Mutating an antibody Fv against a DUF721 protein

The target is a DUF721 domain-containing protein from Nitrospirota, or possibly one domain of it. The site lies mainly on its strands and loops, with a little of a helix.

Target sequence: MKTSLRVNSSDIPLNVFTQEYIANVLFGIVRSFGPDAKEINLIIDAGILSIGTDRGPLKLRKDFSRQLIHNTIKGMLSPLKGVLWLENITISSRKTHKQAAVGDRK

Starting Fv: VH: QVQLVQSGAEVKKPGASVKVSCKASGFNFTELVIHWVRQAPGQRLEWMGWINFKSGKTIYDAKFQGRVTITRDTSASTAYMELSSLRSEDTAVYYCARRDADINTFDVWGQGTLVTVSS VL: DIVMTQSPDSLAVSLGERATINCKSSQSLSLSFGEISPLAWYQQKPGQPPKLLIYWASYRASGVPDRFSGSGSGTDFTLTISSLQAEDVAVYYCKQFQYPYTFGGGTKVEIK

Predicted starting complex, target first:
């Protein structure tokens, strides 16, 4: 799995462990609220959370769900170096083809 | 359903200020962010700033920093944009727009307010 | 700032024919690996506010006819009107949603 992080238009470098950790969290969130996705683009901007996937935008009908996800992301990103108290966050995560090729063939 | 209704057209002299109102109805204010955008005659749309209704936090485009003030009154469900030290090039239609959280874009626009700056 | 460049500036298309509008950003609009980019398309008719057509680069807004479609990723995005109707005469703008938010210069679509 791969993850990229942008904060206020600046790309934040992530090591392989952190990329995979963030990707697993994001895919777990999306699976909890909608169909399985292969690609996620999560945006926090102006205090508002938005999630787009390759299966369509994730519709979050309840304030609790948005707040839950927002606090999860904030907590996850808070120990990262170079992530400041922020106006705009973009996280993009995708599944890699190699994981799919190994897991389900006979 | 969100509806945005703006105050009426204004004529101002250079050096004056203008305050445009944008009344929001049918919204959940905990997720409401109002943006201000202007369009001078024959020109592209130009973003000015936003306000988060819940927190009151604002961000302005650098072009307008120091001249624009965006505020809100939650009890009146209304956002305001005030532009000071007006010049003739500030003549434009001023729009407010709601950013929807799910689609992450401006889905609802006010009708626009023409501000004319002339001596 | 991310500069949004639209082409062409104007476009004359016969009724029922295909109209294609391009939008190019000076930087990649997302860390996107596919079609999920924070880009929107708006239609604006004289004396009216802009009307949302497309969001997340490729998803049609509610009530927008099927003849409108969006595609693209990275720096290159396209709005297509598959069969131009008389009511589609307007100026079309792309807009990106990375701070600071910027619009394209517009493409005027006319009946040939």
């Amino acid at each position: 799995m791969k993850t990229s992080l942008r904060v206020n238009s600046s790309d934040i470098p992530l090591n392989v462990f952190t990329q995979e950790y963030i990707a697993n969290v994001l895919f777990g969130i999306v699976r909890s609220f909608g169909p399985d996705a292969k690609e996620i683009n999560l945006i926090i901007d102006a205090g508002i959370l938005s999630i787009g996937t390759d299966r369509g935008p994730l519709k979050l009908r309840k304030d609790f769900s948005r707040q839950l996800i927002h606090n999860t992301i904030k907590g996850m990103l808070s120990p990262l170096k170079g992530v400041l108290w922020l106006e705009n966050i973009t996280i993009s995560s995708r599944k890699t083809h190699k994981q799919a090729a190994v897991g389900d063939r006979k | 359903q969100v509806q945005l209704v703006q105050s009426g057209a204004e004529v101002k002299k250079p050096g004056a200020s203008v305050k445009v109102s944008c009344k929001a109805s049918g919204f959940n204010f905990t997720e409401l962010v109002i943006h201000w955008v202007r369009q001078a005659p024959g020109q592209r749309l130009e973003w000015m700033g936003w306000i988060n209704f819940k927190s009151g936090k604002t961000i302005y485009d650098a072009k307008f920093q120091g001249r624009v003030t965006i505020t809100r009154d939650t009890s009146a469900s209304t956002a305001y944009m005030e532009l000071s030290s007006l010049r003739s090039e500030d003549t434009a239609v001023y729009y407010c727009a709601r950013r929807d959280a799910d689609i992450n874009t401006f889905d609802v626009w006010g009708q626009g307010t023409l501000v004319t700056v002339s001596s | 700032d991310i500069v949004m460049t639209q082409s062409p500036d104007s476009l004359a298309v016969s009724l029922g024919e295909r109209a294609t509008i391009n939008c190019k950003s000076s930087q990649s609009l997302s860390l996107s690996f596919g079609e999920i980019s924070p880009l929107a398309w708006y239609q604006q008719k004289p004396g009216q506010p802009p009307k949302l057509l497309i969001y997340w680069a490729s998803y049609r807004a509610s009530g927008v006819p099927d003849r409108f479609s969006g595609s693209g990723s990275g720096t290159d995005f396209t709005l297509t009107i598959s069969s131009l109707q008389a009511e589609d005469v307007a100026v079309y703008y792309c807009k990106q949603f990375q701070y600071p938010y910027t619009f394209g210069g517009g493409t005027k679509v006319e009946i040939k």

The site mixes hydrophobic residues such as Ile43 and Ile48 with charged ones such as Glu39, Asp45, Asp63 and Arg66. Antibody residues are marked VH or VL, unmarked residues belong to the target, and numbering is sequential along each chain. Every structure and outcome here is computed rather than measured. Each mutant is built on and compared with the working design, the best so far.

1. Q: VH Thr30 hydrogen-bonds to Asp63. Does changing VH threonine 30 to serine tend to improve or spoil predicted binding?

A: It seems to do neither, and the working design stands. Serine keeps the hydrogen bond, suggesting that threonine's methyl group adds little.

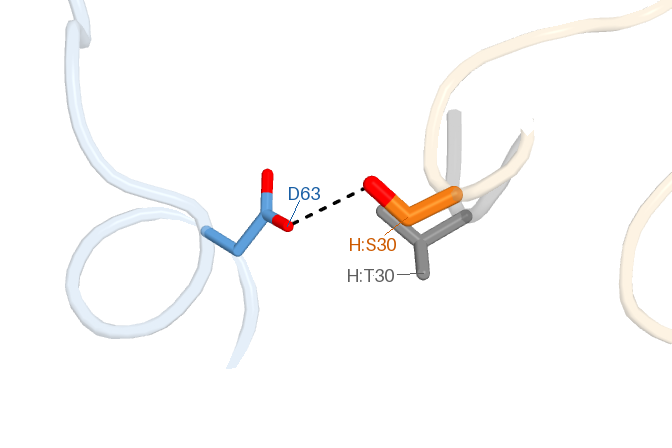
VH threonine 30 to serine beside Asp63, with the old side chain gray, the new one orange and the target blue. Only one of the repeated predictions is pictured each time, with dashes for its possible hydrogen bonds; the text counts only contacts that most of the models share.

2. Q: VH Glu31 sits near the like-charged Asp63, while VL Phe33 touches Glu39, Ser92 and Arg94. Is changing VH glutamate 31 to threonine and VL phenylalanine 33 to alanine enhancing, neutral or detrimental for predicted affinity?

A: Enhancing, and both mutations are carried forward. The threonine rests against Ile48, while the alanine has no lasting contact. Relief of charge repulsion is a plausible reason, though neither mutation is tested alone.

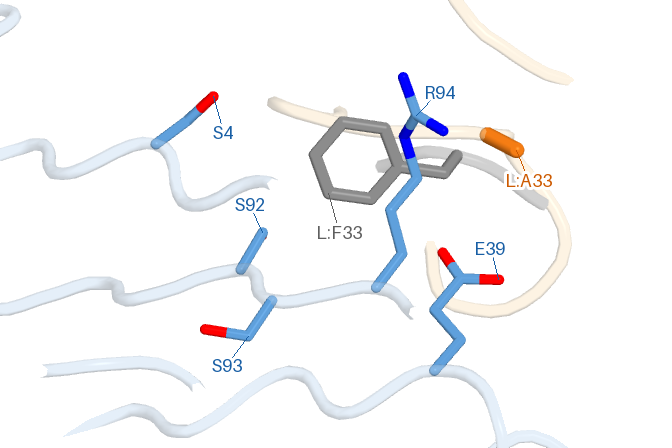
VL phenylalanine 33 to alanine, with Ser4, Glu39, Ser92 and Arg94.

3. Q: VL Pro38, in CDR-L1, now makes no consistent target contact. Does changing VL proline 38 to phenylalanine compromise modelled binding?

A: No, it is an improvement and joins the working design. The ring lies against Asn41, Ile43 and Thr90. Covering this partly hydrophobic strand surface probably outweighs the loss of some CDR-H3 contacts, including a salt bridge to Arg66.

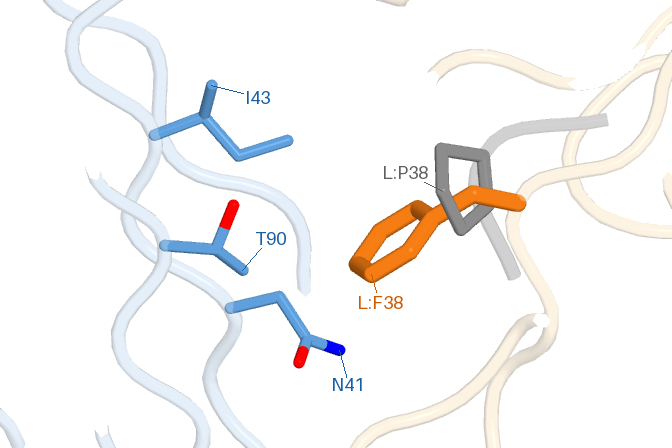
VL proline 38 to phenylalanine, with Asn41, Ile43 and Thr90.

4. Q: VH Arg99 forms a salt bridge with Asp45, VL Ile36 touches Glu39 and Asp54, and VL Gln98 hydrogen-bonds to Arg6. Is predicted binding gained or reduced by changing VH arginine 99 to lysine, VL isoleucine 36 to methionine and VL glutamine 98 to leucine?

A: Gained, and all three are kept. Lysine preserves the salt bridge, methionine also reaches Thr53, and leucine only grazes Arg6. VL Trp56 shifts onto Asn41 and Ile43, and the Arg66 salt bridge returns. Better packing may explain the gain, but no single mutation can be credited.

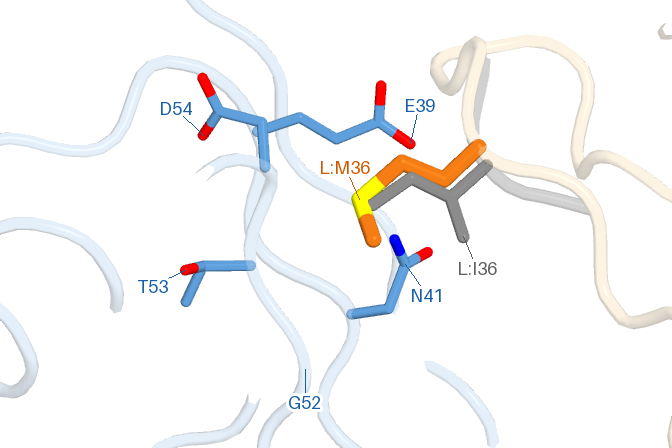
VL isoleucine 36 to methionine, with Glu39, Thr53 and Asp54.

5. Q: VH Asn104 touches Ile43, VL Gln27 brushes Arg6, and VL Glu35 pairs with Arg94 close to the like-charged Glu39. Does changing VH asparagine 104 to isoleucine, VL glutamine 27 to methionine and VL glutamate 35 to threonine improve or spoil computed binding?

A: It seems to do neither, so none is kept. Isoleucine adds contact with Ser50, and methionine stays peripheral. Threonine trades the salt bridge for a hydrogen bond to Glu39, so gains and losses may cancel.

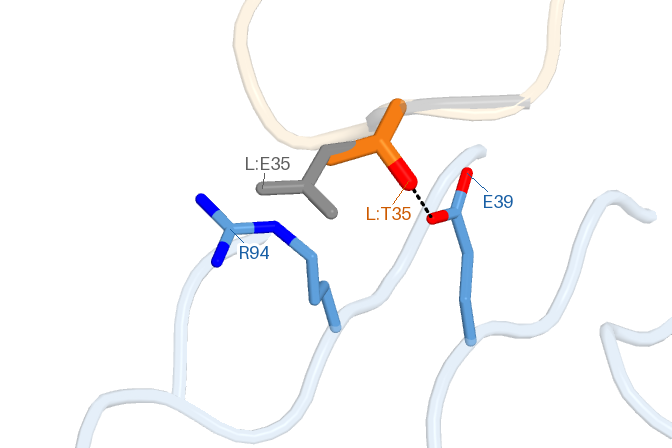
VL glutamate 35 to threonine, with Glu39 and Arg94.

6. Q: VH Asp102, in CDR-H3, lies against Lys59 and forms the salt bridge with Arg66. Is changing VH aspartate 102 to alanine enhancing, neutral or detrimental for predicted affinity?

A: Neutral, and aspartate stays. Alanine touches Pro57 instead, and the VH Ala101 backbone bonds to Ser50, perhaps offsetting the lost bridge.

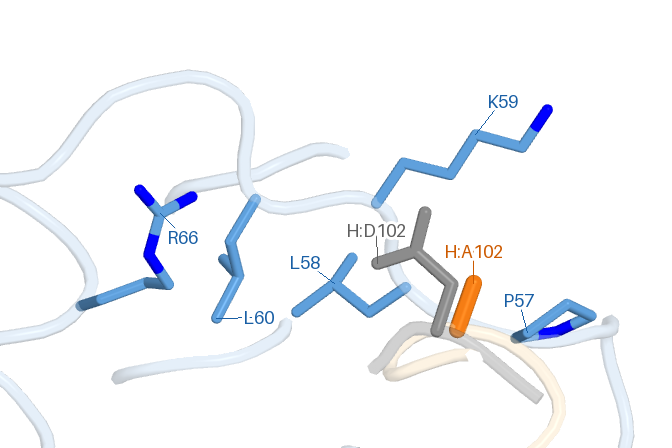
VH aspartate 102 to alanine, with Pro57, Lys59 and Arg66.

7. Q: At the same position beside Lys59 and Arg66, does changing VH aspartate 102 to serine compromise predicted binding?

A: No, it roughly matches the working design, which stands. Serine only skims Ile51, Pro57 and Lys59. The salt bridge again looks dispensable, possibly because pairing the charges barely repays the cost of shedding their water.

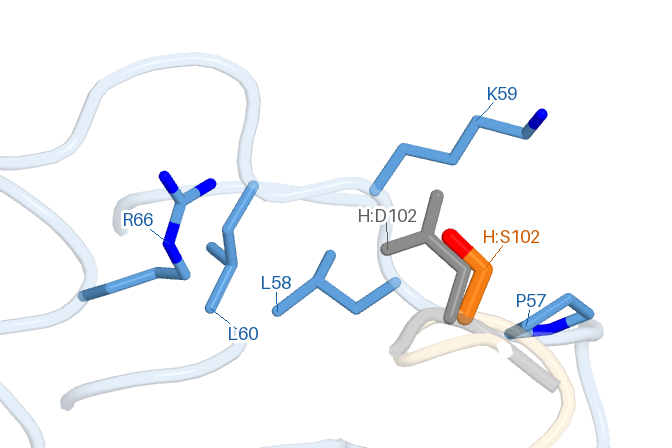
VH aspartate 102 to serine, with Pro57, Lys59 and Arg66.

8. Q: VL Tyr59, in CDR-L2, touches Gly56 and hydrogen-bonds to the backbone of Thr53 and Asp54. Is modelled binding gained or reduced by changing VL tyrosine 59 to tryptophan?

A: Neither, so tyrosine stays. Tryptophan lies along Asp54, Arg55 and Gly56, and its broader ring may make up for the lost hydrogen bonds.

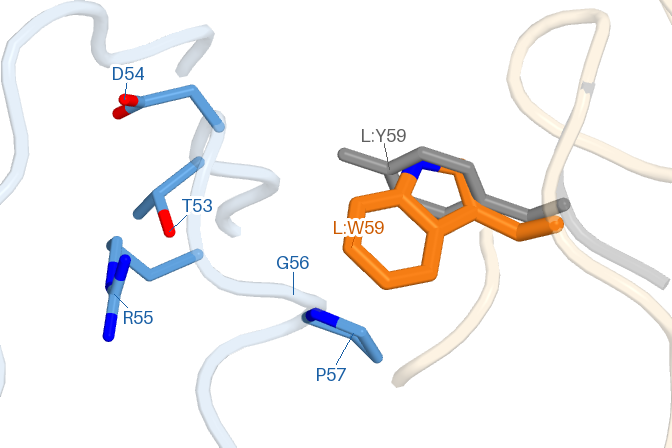
VL tyrosine 59 to tryptophan, with Thr53 through Pro57.

9. Q: VH Trp50 touches Ala46; VL Leu31 nestles among Ser4, Leu5, Arg6, Thr90 and Ser92; and VL Met36 meets Glu39, Thr53 and Asp54. Does changing VH tryptophan 50 to valine, VL leucine 31 to threonine and VL methionine 36 to histidine improve or spoil predicted binding?

A: It spoils it, and the mutant is dropped. Valine still touches Ala46. Threonine hydrogen-bonds to Ser4 and Ser92 but gives up most of leucine's packing, and histidine loses Thr53. Reduced nonpolar contact is a likely cause, though the three effects cannot be separated.

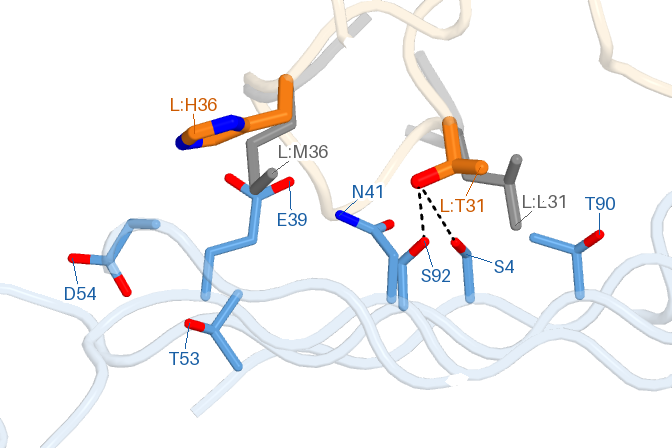
VL leucine 31 to threonine and VL methionine 36 to histidine, with Ser4, Glu39, Thr53, Asp54 and Ser92.

10. Q: VH Thr30 bonds to Asp63, while VL Ala33 now lies along Lys2, Thr3 and Ser4, its backbone bonding to Ser4 and Arg94. Is changing VH threonine 30 to serine and VL alanine 33 to aspartate enhancing, neutral or detrimental for computed affinity?

A: Neutral, and neither is kept. Serine loses the hydrogen bond this time. Aspartate forms a salt bridge with Lys2, which may compensate for alanine's lost contacts.

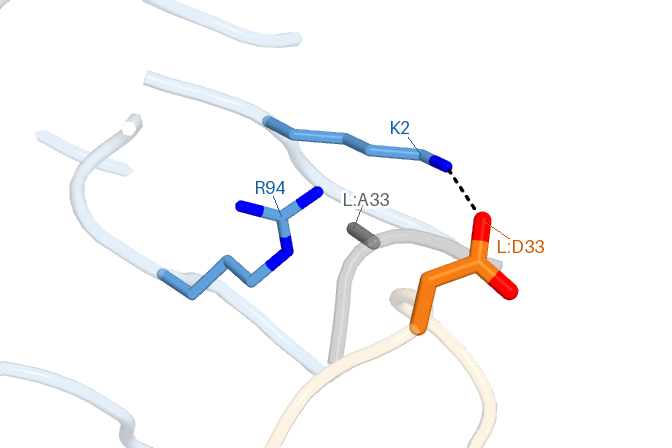
VL alanine 33 to aspartate, with Lys2 and Arg94 and the old binder laid onto the new pose.

11. Q: VL Leu31 spans the patch from Ser4 to Ser92, VL Tyr55 in the framework grazes Pro57, and VL Tyr99 contacts Arg6, Asn8 and Asn88. Does changing VL leucine 31 to valine, VL tyrosine 55 to serine and VL tyrosine 99 to phenylalanine compromise predicted binding?

A: Yes, and all three are discarded. Valine reaches only Ser4 and Ser92, serine has no stable contact, and phenylalanine loses Asn8. The shorter valine may underfill its patch, though the other mutations could contribute.

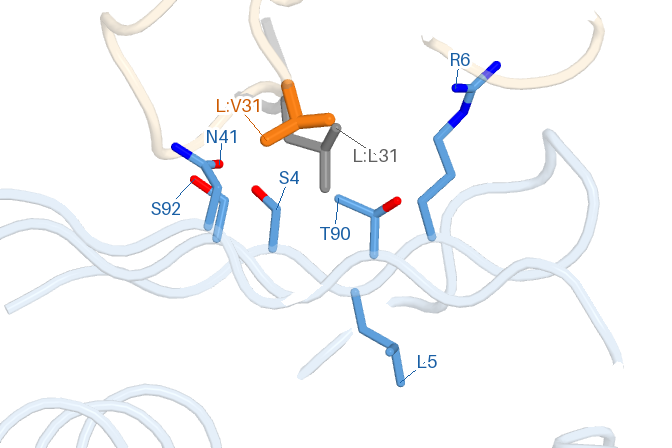
VL leucine 31 to valine, with Ser4, Leu5, Arg6, Thr90 and Ser92.

12. Q: VH Lys57 now has no regular partner, VL Tyr55 grazes Pro57, and VL Tyr101 hydrogen-bonds to Asp45. Is predicted binding gained or reduced by changing VH lysine 57 to aspartate, VL tyrosine 55 to phenylalanine and VL tyrosine 101 to asparagine?

A: Neither, and the working design stands. Phenylalanine settles against Pro57, while neither aspartate nor asparagine engages the target. The added packing may balance the lost hydrogen bond.

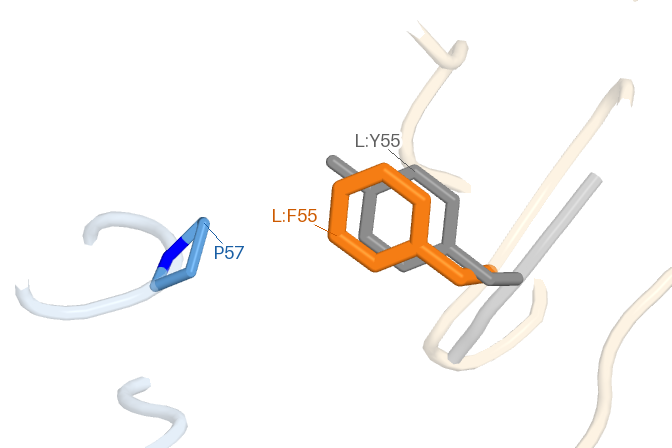
VL tyrosine 55 to phenylalanine, with Pro57.

13. Q: Asp45 forms a salt bridge with VH Lys99 and a hydrogen bond with VL Tyr101. Does changing VH lysine 99 to methionine and VL tyrosine 101 to asparagine tend to improve or spoil modelled binding?

A: It seems to do neither, and the pair is set aside. Both polar links vanish, but methionine lies against Asp45 and Ile48, suggesting that packing can stand in for them.

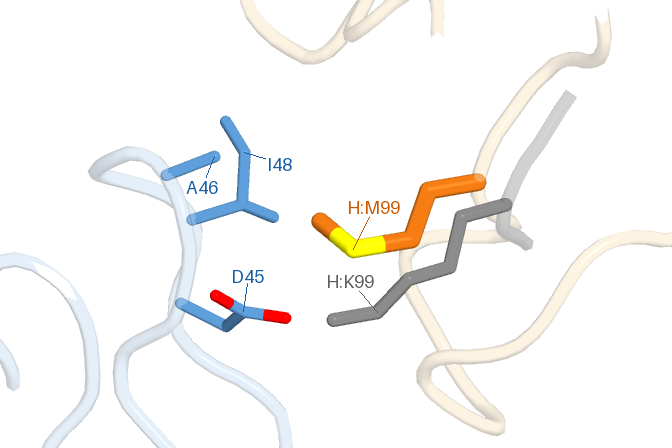
VH lysine 99 to methionine, with Asp45, Ala46 and Ile48.

14. Q: VH Ile103 brushes Pro57, and VL Leu31 contacts Ser4, Leu5, Arg6, Thr90 and Ser92. Is changing VH isoleucine 103 to methionine and VL leucine 31 to isoleucine enhancing, neutral or detrimental for predicted affinity?

A: Detrimental, so both are dropped. Methionine finds no lasting contact, isoleucine loses Leu5, and polar links to Thr53, Asp63 and Arg66 disappear elsewhere. Leucine's shape may fit better, but neutral mutants also lose each of these contacts, so they do not fully explain the result.

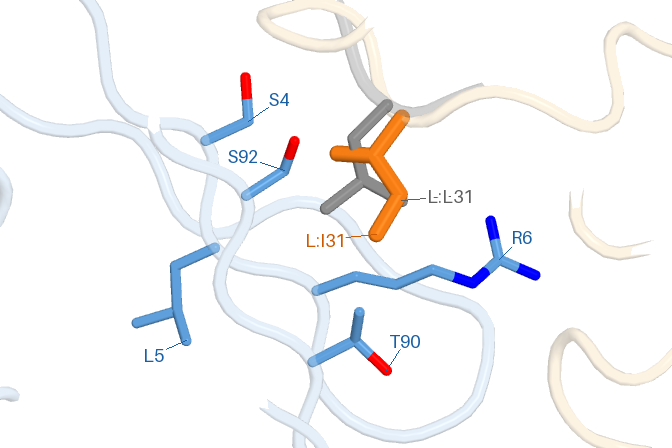
VL leucine 31 to isoleucine, with Ser4, Leu5, Arg6, Thr90 and Ser92.

15. Q: VL Glu35 forms a salt bridge with Arg94 but sits near the negative Glu39. Does changing VL glutamate 35 to tyrosine compromise computed binding?

A: No, it about matches the working design and is not adopted. Tyrosine keeps the backbone bond to Glu39 and still leans on Arg94. As with threonine, losing an attraction and a repulsion together probably evens out.

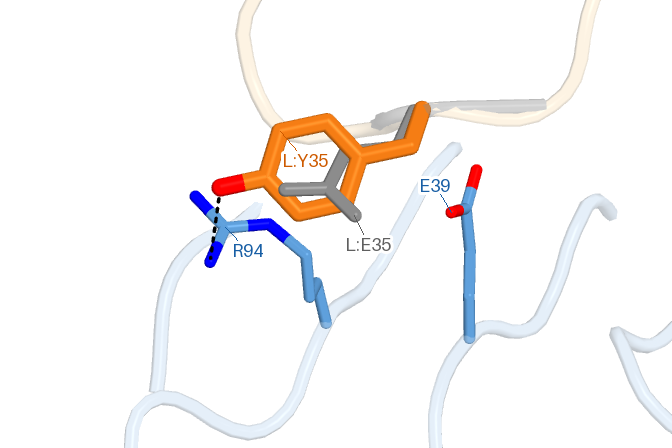
VL glutamate 35 to tyrosine, with Glu39 and Arg94.

16. Q: VL Met36 touches Glu39, Thr53 and Asp54, and its backbone hydrogen-bonds to Glu39. Is predicted binding gained or reduced by changing VL methionine 36 to proline?

A: Greatly reduced, and methionine stays. No reliable bound structure emerges, so new contacts cannot be read. Proline lacks an amide hydrogen and restricts the backbone, so it may distort CDR-L1 and break the Glu39 bond that isoleucine, methionine and histidine all make.

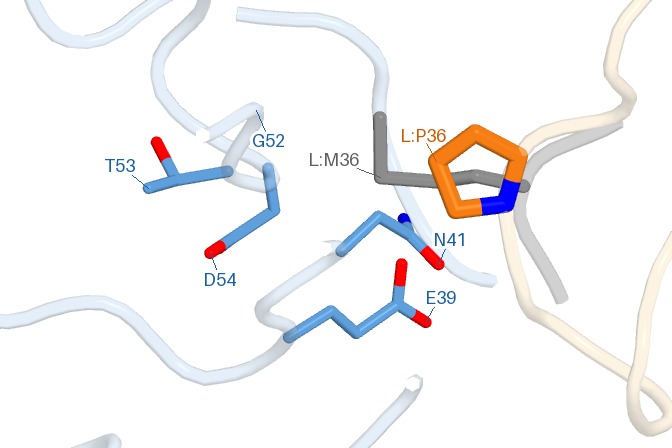
VL methionine 36 to proline, with Glu39, Thr53 and Asp54.

17. Q: VL Phe38 covers Asn41, Ile43 and Thr90, and VL Tyr55 grazes Pro57. Does changing VL phenylalanine 38 to tyrosine and VL tyrosine 55 to isoleucine tend to improve or spoil predicted binding?

A: It seems to do neither, and the working design stands. The new tyrosine keeps the packing and adds a hydrogen bond to Asn41, while isoleucine has no consistent contact. The ring appears to matter more than the hydroxyl.

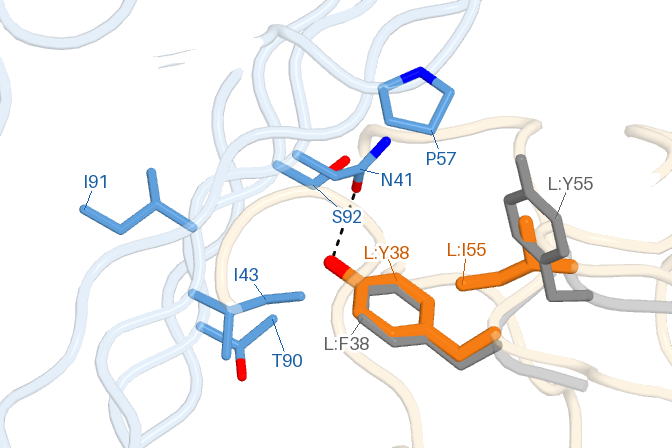
VL phenylalanine 38 to tyrosine and VL tyrosine 55 to isoleucine, with Asn41, Ile43, Pro57 and Thr90.

18. Q: VH Asn104, in CDR-H3, rests on Ile43. Is changing VH asparagine 104 to leucine enhancing, neutral or detrimental for modelled affinity?

A: Neutral, and asparagine stays. Like isoleucine earlier, leucine touches both Ile43 and Ser50, but VL Trp56 loses Ile43 and the Arg66 salt bridge goes. A hydrophobic residue here seems merely to redistribute contacts.

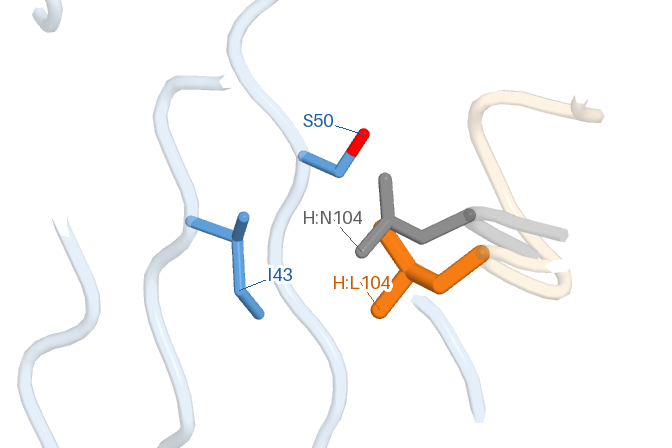
VH asparagine 104 to leucine, with Ile43 and Ser50.

The best design overall is mutant 4, which has a confidently modelled interface and is predicted to bind far better than the start. Its new residues are VH Thr31 and VH Lys99, with VL Ala33, VL Met36, VL Phe38 and VL Leu98.

Final Fv: VH: QVQLVQSGAEVKKPGASVKVSCKASGFNFTTLVIHWVRQAPGQRLEWMGWINFKSGKTIYDAKFQGRVTITRDTSASTAYMELSSLRSEDTAVYYCARKDADINTFDVWGQGTLVTVSS VL: DIVMTQSPDSLAVSLGERATINCKSSQSLSLSAGEMSFLAWYQQKPGQPPKLLIYWASYRASGVPDRFSGSGSGTDFTLTISSLQAEDVAVYYCKQFLYPYTFGGGTKVEIK

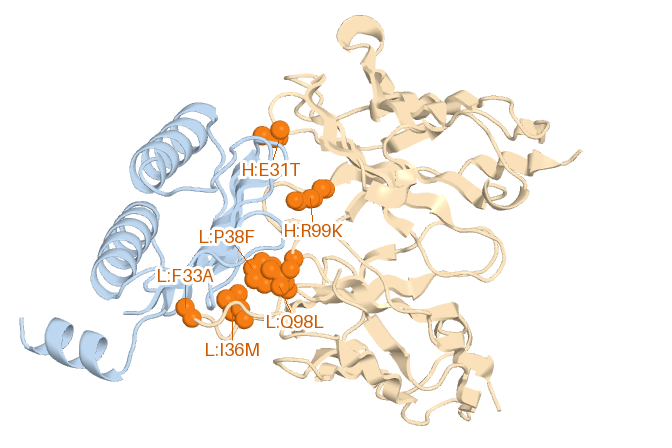
The final complex, with the target pale blue, the binder pale orange and side chains that differ from the start as orange spheres.

The predictions favor a binder whose CDR-L1 fits closely against the target's strands. The clearest preference is an aromatic ring at VL position 38, over Asn41, Ile43 and Thr90, the only gain traced to a single mutation. They also favor leucine at VL position 31, since every mutant replacing it fares worse, though each carries other mutations. A small VL Ala33, a flexible VL Met36 and an uncharged VH Thr31 near Asp63 all belong to improving combinations.

Around this core, VL Trp56 covers Asn41 and Ile43, while VH Val33 and VH Trp50 meet Ala46, although none is tested alone. VL position 59 accepts tyrosine or tryptophan, VH position 99 accepts lysine or methionine, and the salt bridges to Asp45, Arg66 and Arg94 can each be given up at little predicted cost. The predictions argue against proline at VL position 36 above all and, more tentatively, against beta-branched residues at VL position 31 or a negative charge at VH position 31.